Study Questions on a Minibinder for a DUF4298 Domain-Containing Protein

The target is a DUF4298 domain-containing protein from Actinomycetota, and the binder is a 78-residue minibinder.

Target sequence: MEKAEVSAEIIERVSQMEAALVRLNDAINTVEGALDTYEQMWGDYHALDKYYSGKAWWEDLEADNQGLLPEDLPRGVLSEDAVYDVLGDAEALRQRLQELAHSAQETPDNSPR

Starting design: NEEIRELKKERRALLEIVLEIQDIISDLEAELASGSGGSPDAEDIKEEIKDLKAALDEFMDQYIDVRRALLEVFRENR

Co-folded model of the target and the binder:
């Protein structure tokens, strides 16, 4: 086998591995940023949970029904299901993260000798 | 989920009851405001408003309880 053919194979392999390295670094950075956002979102979760679970939501809906809120004020939070749906989505996301973390612990990659 | 559908039906029914009671209270309060203030019927109207406000509080508490129950079903099911 000629040296030129071996060199081309080595060049191709190095190029493919460099691309994989770049993709992996980018993916890690993206996930770390998303995890920071995940940690911060629970403050909003608790605020909306208290709002939906108490009298304040109804009082604000009644004010809106009486025309006391500005017409251009965003008020999707006063719909029957908006808060319920997003809190449910947050719970489902937490469960998915737990499943992913447990799967990583049980894979062959996590069983060194 | 059957439990979630039934709770959403109850939530809507309770909201309709609360809104209806509030409308009746508002009509009675407008009747008091239009009277002379010394009308013999004013004390009867005030007593009816008091009774309606107590019922409103009870139904509003039930409405809030159903909203909380909807959250608990979701949290317990997953």
């Amino acid at each position: 086998m000629e040296k030129a053919e071996v060199s081309a194979e080595i060049i191709e392999r190095v190029s493919q591995m460099e691309a994989a390295l770049v993709r992996l670094n980018d993916a890690i950075n993206t996930v770390e940023g998303a995890l920071d956002t995940y940690e911060q979102m629970w403050g909003d979760y608790h605020a909306l949970d208290k709002y939906y679970s108490g009298k304040a939501w109804w009082e604000d809906l009644e004010a809106d029904n009486q025309g006391l809120l500005p017409e251009d004020l965003p008020r999707g939070v006063l719909s029957e299901d908006a808060v319920y749906d997003v809190l449910g989505d947050a719970e489902a996301l937490r469960q998915r993260l737990q499943e992913l973390a447990h799967s990583a612990q049980e894979t062959p990659d996590n069983s060194p000798r | 989920n059957e439990e979630i559908r039934e709770l959403k039906k109850e939530r809507r029914a309770l909201l309709e009851i609360v809104l209806e009671i509030q409308d009746i209270i508002s009509d009675l309060e407008a009747e008091l405001a239009s009277g002379s203030g010394g009308s013999p019927d004013a004390e009867d109207i005030k007593e009816e408003i008091k009774d309606l406000k107590a019922a409103l509080d009870e139904f509003m508490d039930q409405y809030i309880d159903v909203r909380r129950a909807l959250l608990e079903v979701f949290r317990e099911n997953r």

Every structure and every binding outcome below is computed from modelled complexes of target and binder; none is measured.

Step 1 makes one mutation to the starting design, R to K at position 67, in helix 2 of the binder. Both side chains are positively charged. Does the swap matter?

Prediction: the modelled interface improves, and the K67 version becomes the working design. The starting design has no reliable modelled pose, so there are no old contacts to compare. In the new pose, K67 hydrogen-bonds to the backbone of the target's Y52 and lies against that residue's side chain. Lysine probably suits this spot because it pairs a charged tip with a long nonpolar stem that can rest on an aromatic ring.

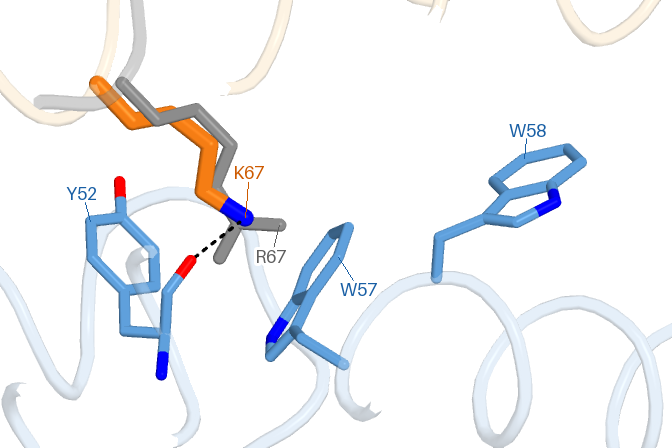
Close-up of R67K, with the old side chain in gray, the new one in orange and the target's Y52, W57 and W58 in blue. Dashes in these pictures mark polar contacts in a single prediction; some don't hold up in repeat predictions, and the text doesn't count them.

Step 2 changes three binder residues of the working design: R to D at position 12 in helix 1, and D to N at position 61 and R to Q at position 75 in helix 2. What happens when all three charges are altered together?

Prediction: binding is expected to stay about the same, so the working design is unchanged. R12 forms a salt bridge with the target's E80, whereas D12 puts a second negative charge near it. D61 pairs with the target's K55, which N61 only grazes. R75 hydrogen-bonds to the target's Y45 and forms salt bridges with D49 and E91; Q75 keeps hydrogen bonds to Y45 and D49. Elsewhere, binder L71 loses the target's L87, while L15 gains L61 and R78 gains a salt bridge with E91. Those gains may offset the losses.

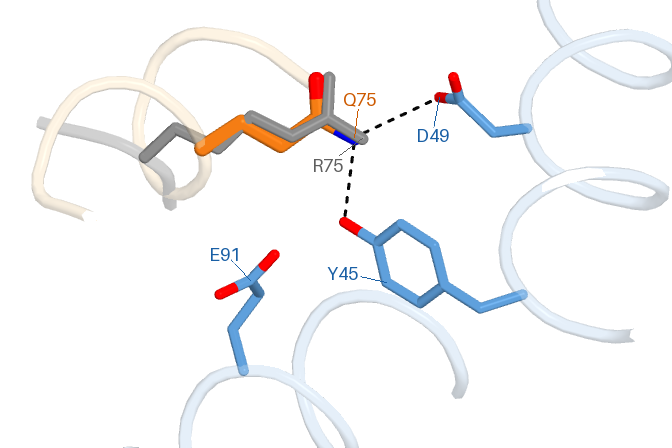
Close-up of R75Q, with the target's Y45, D49 and E91.

Step 3 tries L to M at position 19 and Q to R at position 22, both in helix 1, together with I to L at position 64 in helix 2. Is the complex more stable, less stable or neither?

Prediction: neither; the model sees almost no difference, and the mutations are not kept. M19 touches the target's W58 just as L19 does. R22 stays beside the target's E62 and adds a salt bridge to it. L64 keeps the contact with G54 that I64 has but gives up the one with K55. Positions 19 and 64 both stay nonpolar, which may be why so little changes.

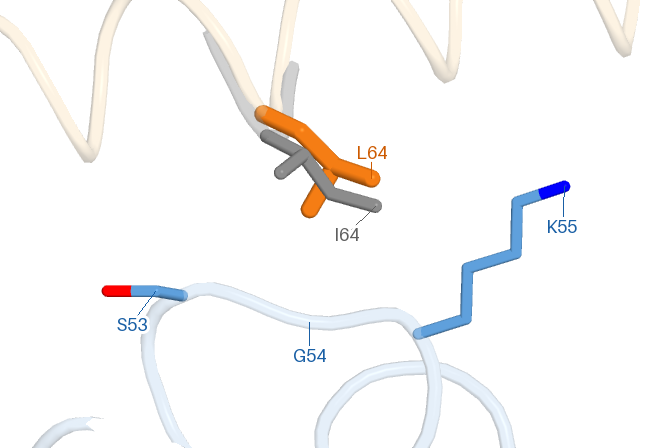
Close-up of I64L, with the target's S53, G54 and K55.

Step 4 combines R to H at position 11 in helix 1 with M to A at position 60 and R to H at position 75, both in helix 2. Can the working design absorb these?

Prediction: the three together are predicted to impair binding severely, and the working design stays. R11 hydrogen-bonds to the target's Y52 and to the backbone of E80, and forms salt bridges with E80 and D81. M60 sits against W58, and R75 reaches Y45, D49 and E91. The triple variant has no reliable pose, so its new contacts cannot be read. Alanine offers W58 less nonpolar surface than methionine, a possible factor, but the step cannot say which mutation does the harm.

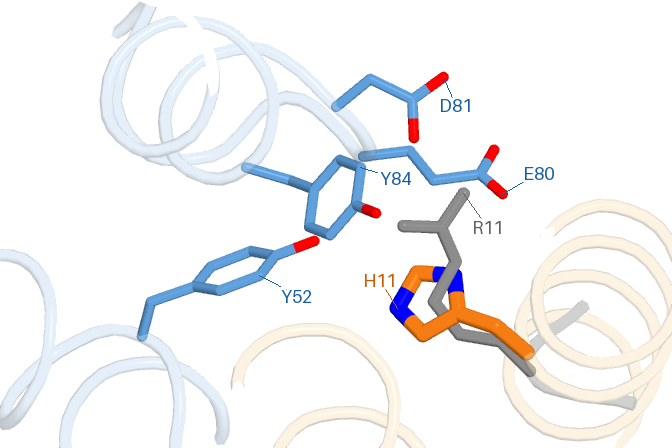
Close-up of R11H, with the target's Y52, E80, D81 and Y84.

Step 5 makes a single mutation, R to N at position 78, the last residue of the binder, in a loop. Does losing this positive charge change the result?

Prediction: hardly at all, by the model, and R78 remains in the working design. R78 has no lasting contact with the target, and N78 only brushes E91, R94 and Q95. Binder I64 loses its contact with the target's K55. The charge was probably doing little here, since it had no stable partner.

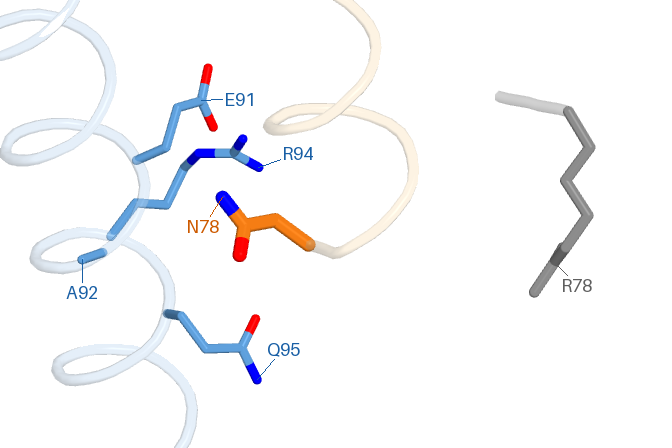
Close-up of R78N, with the old binder laid onto the new pose and the target's E91, A92, R94 and Q95.

Step 6 replaces K with A at position 50 in helix 2, removing a long charged side chain. Is the complex stabilized or destabilized?

Prediction: it is neither, with binding modelled as about equal, so K50 stays. Neither K50 nor A50 has a steady contact with the target, which fits the small effect. Binder L15 does gain a contact with the target's W57, but the outcome does not move with it.

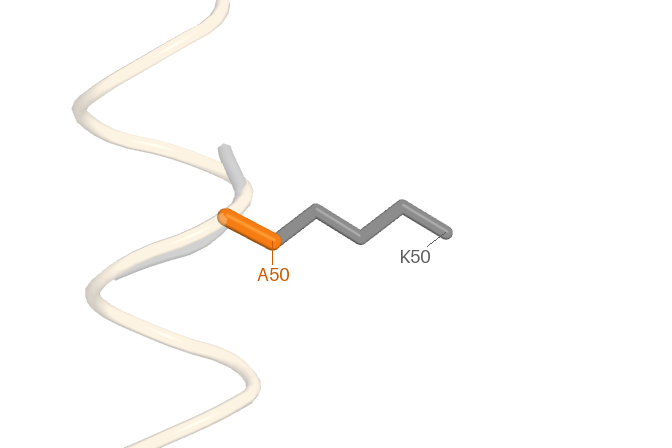
Close-up of K50A, where no target residue is close enough to be drawn.

Step 7 introduces R to E at position 11 in helix 1, plus M to R at position 60 and L to K at position 71 in helix 2. How does the interface respond to this reshuffling of charge?

Prediction: the variant is much less likely to bind, by the model, and is dropped. In the working design, R11 bonds with Y52, E80 and D81 of the target, M60 rests on W58, and L71 rests on L87. With the mutations, no dependable pose remains. E11 would bring a negative charge towards the acidic E80 and D81, which probably hurts, though the shares of the three mutations cannot be separated.

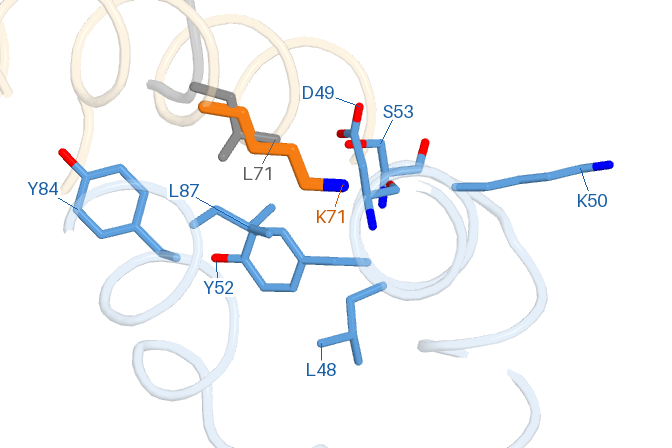
Close-up of L71K, with the variant laid onto the earlier design's pose and the target's L48, D49, K50, Y52, S53, Y84 and L87.

Step 8 makes L to K at position 56 and F to M at position 74, both in helix 2, and R to N at position 78 in the end loop. What do the three do as a set?

Prediction: the set is predicted to improve binding by a large margin, and it becomes the new working design. L56 has no lasting contact with the target, while K56 forms a salt bridge with E62. F74 touches Y84, G88 and E91; M74 keeps these and adds L87, a nonpolar partner for a nonpolar side chain. N78 now lies against E91. Around them, binder Y63 and I64 gain W58 and K67 gains W57, while Q22 loses E62 and L71 loses L87. R78N alone did little in step 5, but this step does not show which mutation, or which combination, brings the gain.

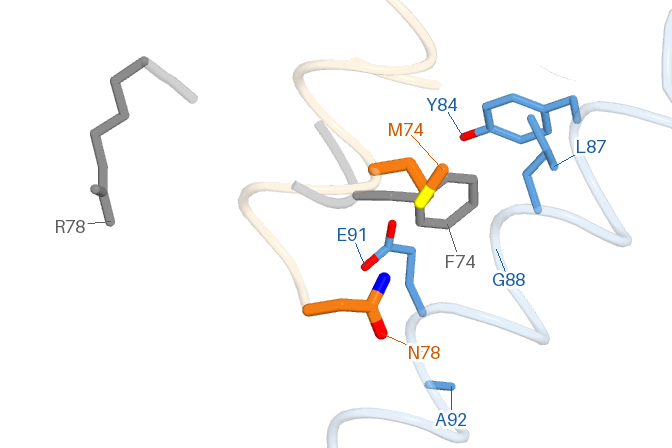
Close-up of F74M and R78N, with the target's Y84, L87, G88, E91 and A92.

Step 9 applies S to K at position 26 in helix 1, and K to R at position 67 and R to K at position 68 in helix 2. All three new side chains are positive. Is that helpful?

Prediction: the modelled interface deteriorates sharply, and the working design is kept. Position 26 has no steady target contact before or after. R67 retains the contacts of K67, namely the hydrogen bond to the Y52 backbone and the touch on Y52 and W57. R68 hydrogen-bonds to the backbone of S53, whereas K68 merely rests on that residue. Binder R11 also loses its salt bridge with E80, and Y63 its hydrogen bond to E80. Those losses may contribute, but three mutations are mixed here.

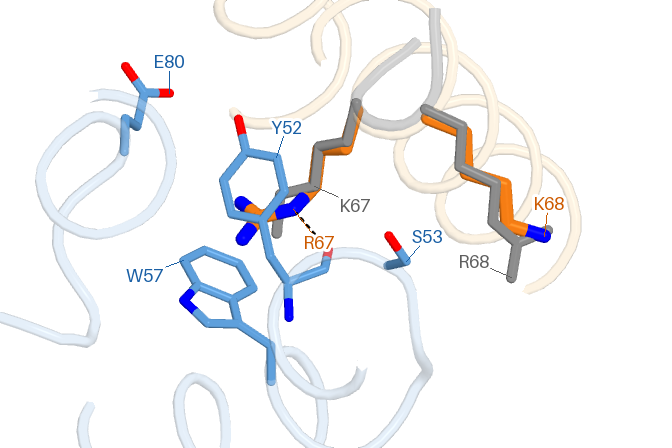
Close-up of K67R and R68K, with the target's Y52, S53, W57 and E80.

Step 10 tests K to R at position 67 by itself. Is arginine an adequate stand-in for lysine?

Prediction: no; this one mutation is predicted to destabilize the complex greatly, so K67 stays. R67 again shows the same contacts with Y52 and W57 as K67. The differences lie nearby: binder Y63 loses its hydrogen bond to the target's E80, and I64 loses W58. Arginine's bulkier head may disturb these neighbours, although the contacts do not prove it.

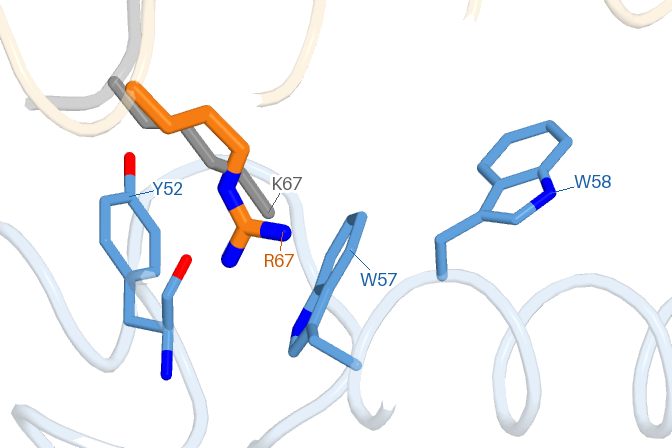
Close-up of K67R on its own, with the target's Y52, W57 and W58.

Step 11 changes three positions in helix 2: Y to N at 63, K to H at 67 and R to E at 75. Does the interface hold?

Prediction: it does not; binding is expected to be far weaker, and the variant is rejected. Y63 lies against W57, W58 and E80 and hydrogen-bonds to E80. K67 holds Y52 and W57, and R75 reaches Y45, D49 and E91. The mutant has no trustworthy pose. E75 would place a negative charge near the acidic D49 and E91, a plausible part of the trouble, but no single mutation can be blamed.

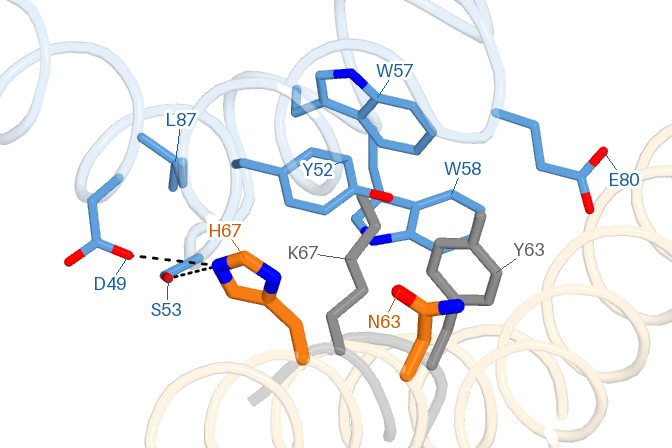
Close-up of K67H and Y63N, with the target's D49, Y52, S53, W57, W58, E80 and L87.

Step 12 shortens an acid, E to D at position 16 in helix 1. The charge is kept. Does the length count?

Prediction: the mutant is less likely to bind, by the model, and E16 is retained. Neither side chain steadily contacts the target. The one recorded change is that binder K67 loses the target's W57, and how position 16 would cause that is not clear from the contacts.

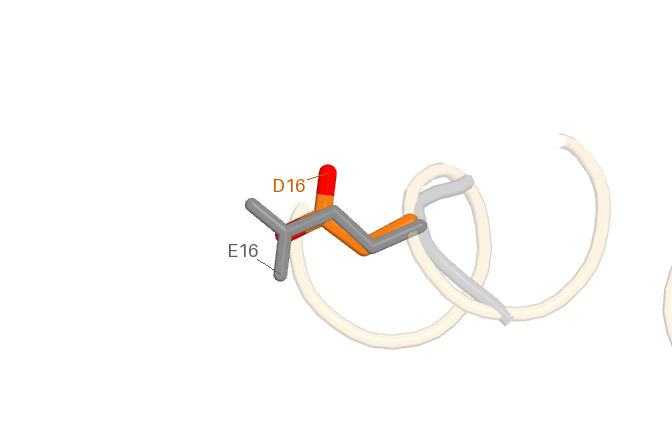
Close-up of E16D, where no target residue is close enough to be drawn.

Step 13 takes S to K at position 26 in helix 1 alone. Does an added positive charge make a difference here?

Prediction: there is no real change in modelled binding, and S26 stays. Neither residue has a lasting contact with the target, so the added charge probably has nothing to act on.

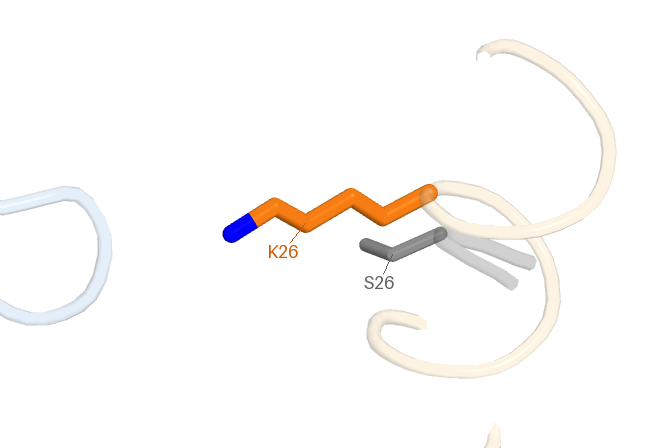
Close-up of S26K, where no target residue is close enough to be drawn.

Step 14 is V to I at position 18 in helix 1, a slightly larger nonpolar side chain. Better filling, or too much?

Prediction: the complex is predicted to be strongly destabilized, and V18 is kept. Both V18 and I18 touch the target's W58, but with I18 the binder's Y63 and I64 lose W58 and K67 loses W57. The extra bulk may upset the fit around these tryptophans.

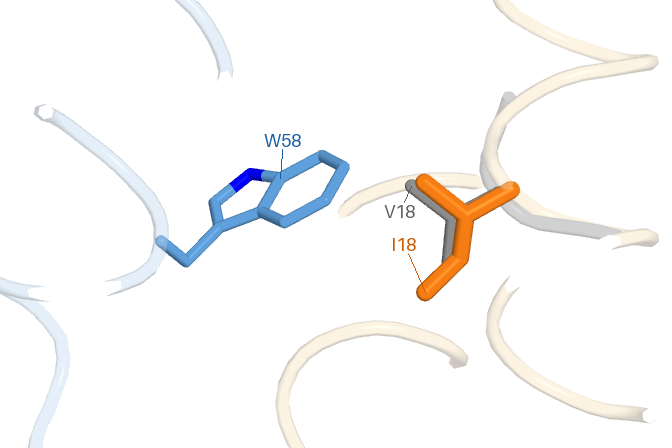
Close-up of V18I, with the target's W58.

Step 15 joins R to D at position 12 and E to L at position 29, both in helix 1, with K to R at position 67 in helix 2. Where does this leave the complex?

Prediction: far less likely to bind, by the model, so nothing is carried forward. D12 swaps a salt bridge with E80 for a nearby matching charge, and position 29 has no steady contact either way. R67 keeps its contacts with Y52 and W57 and even gains a salt bridge with E80, yet binder L15 loses E80, and Y63 and I64 lose W58. K67R alone is already very harmful in step 10, so it may account for much of this.

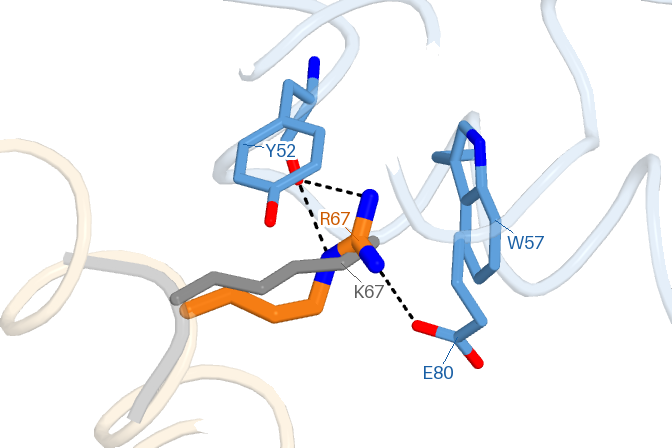
Close-up of K67R in the triple mutant, with the target's Y52, W57 and E80.

Step 16 exchanges L for I at position 70 in helix 2, two nonpolar side chains of equal size but different shape. Are they interchangeable?

Prediction: they are not; the mutation is predicted to impair binding greatly, and L70 remains. Both residues touch the target's Y84, and no other contact is recorded as changing, so the contacts leave this result unexplained.

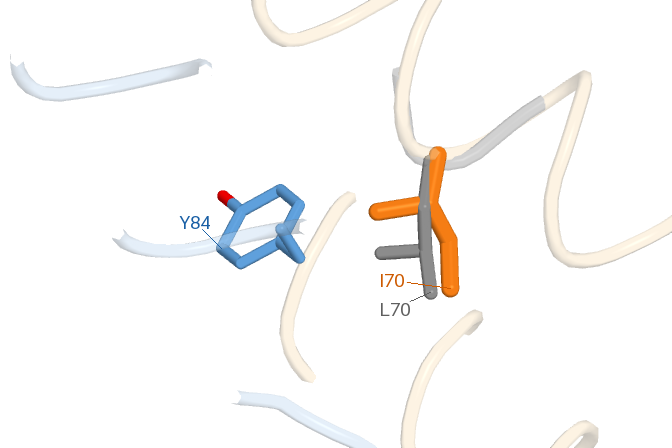
Close-up of L70I, with the target's Y84.

Step 17 reverses a charge, K to E at position 56 in helix 2. How much hangs on it?

Prediction: very little, since modelled binding is about the same, and K56 stays. K56 forms a salt bridge with the target's E62, while E56 sets two negative charges close together. That salt bridge therefore seems to add little to the predicted outcome.

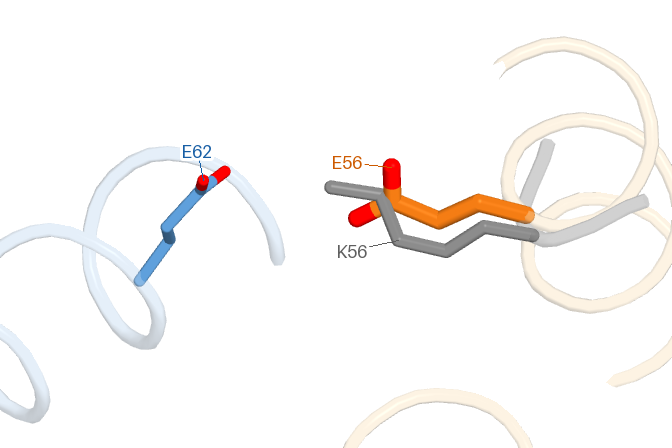
Close-up of K56E, with the target's E62.

The best design overall is the one from step 8, which carries R67K, L56K, F74M and R78N and is predicted to bind far better than the starting design.

Final design: NEEIRELKKERRALLEIVLEIQDIISDLEAELASGSGGSPDAEDIKEEIKDLKAAKDEFMDQYIDVKRALLEVMRENN

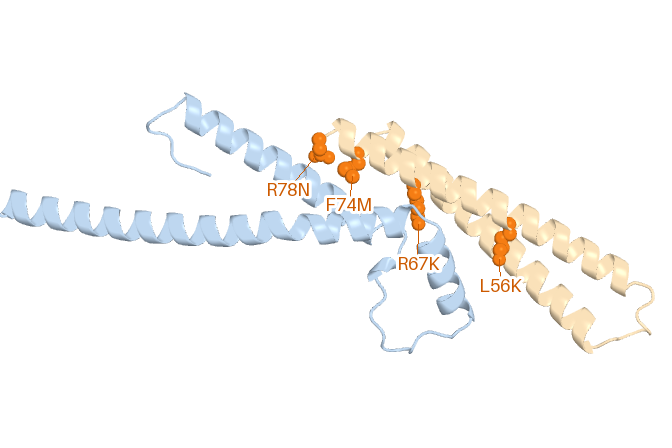
The whole final complex, target pale blue and binder pale orange, with the side chains that differ from the start shown as orange spheres.

What does this target want from a binder? The predictions favor two helices that cover the aromatic residues Y52, W57, W58 and Y84 and answer the acidic residues around them. Position 67 has the clearest demand: lysine, reaching Y52 and W57, with arginine predicted to be much worse even alone. Positions 18 and 70 want nonpolar side chains of a particular shape, valine near W58 and leucine near Y84; isoleucine fails at both. Position 16 prefers glutamate to aspartate, for reasons the contacts do not show.

Other lessons are less certain because the mutations came in groups. Arginine at 11, facing E80 and D81, methionine at 60, against W58, and tyrosine at 63, touching W57, W58 and E80, all look worth keeping. Arginine at 75 meets D49 and E91, and glutamine was tolerated there within one group, while histidine and glutamate appeared only in failing ones. Methionine at 74 belongs to the winning set but was never tested alone.

Positions 26 and 50 are forgiving, as is 56 between lysine and glutamate. The predictions advise against enlarging side chains beside the tryptophans, against treating lysine and arginine as equals, and against counting on a new salt bridge to improve binding.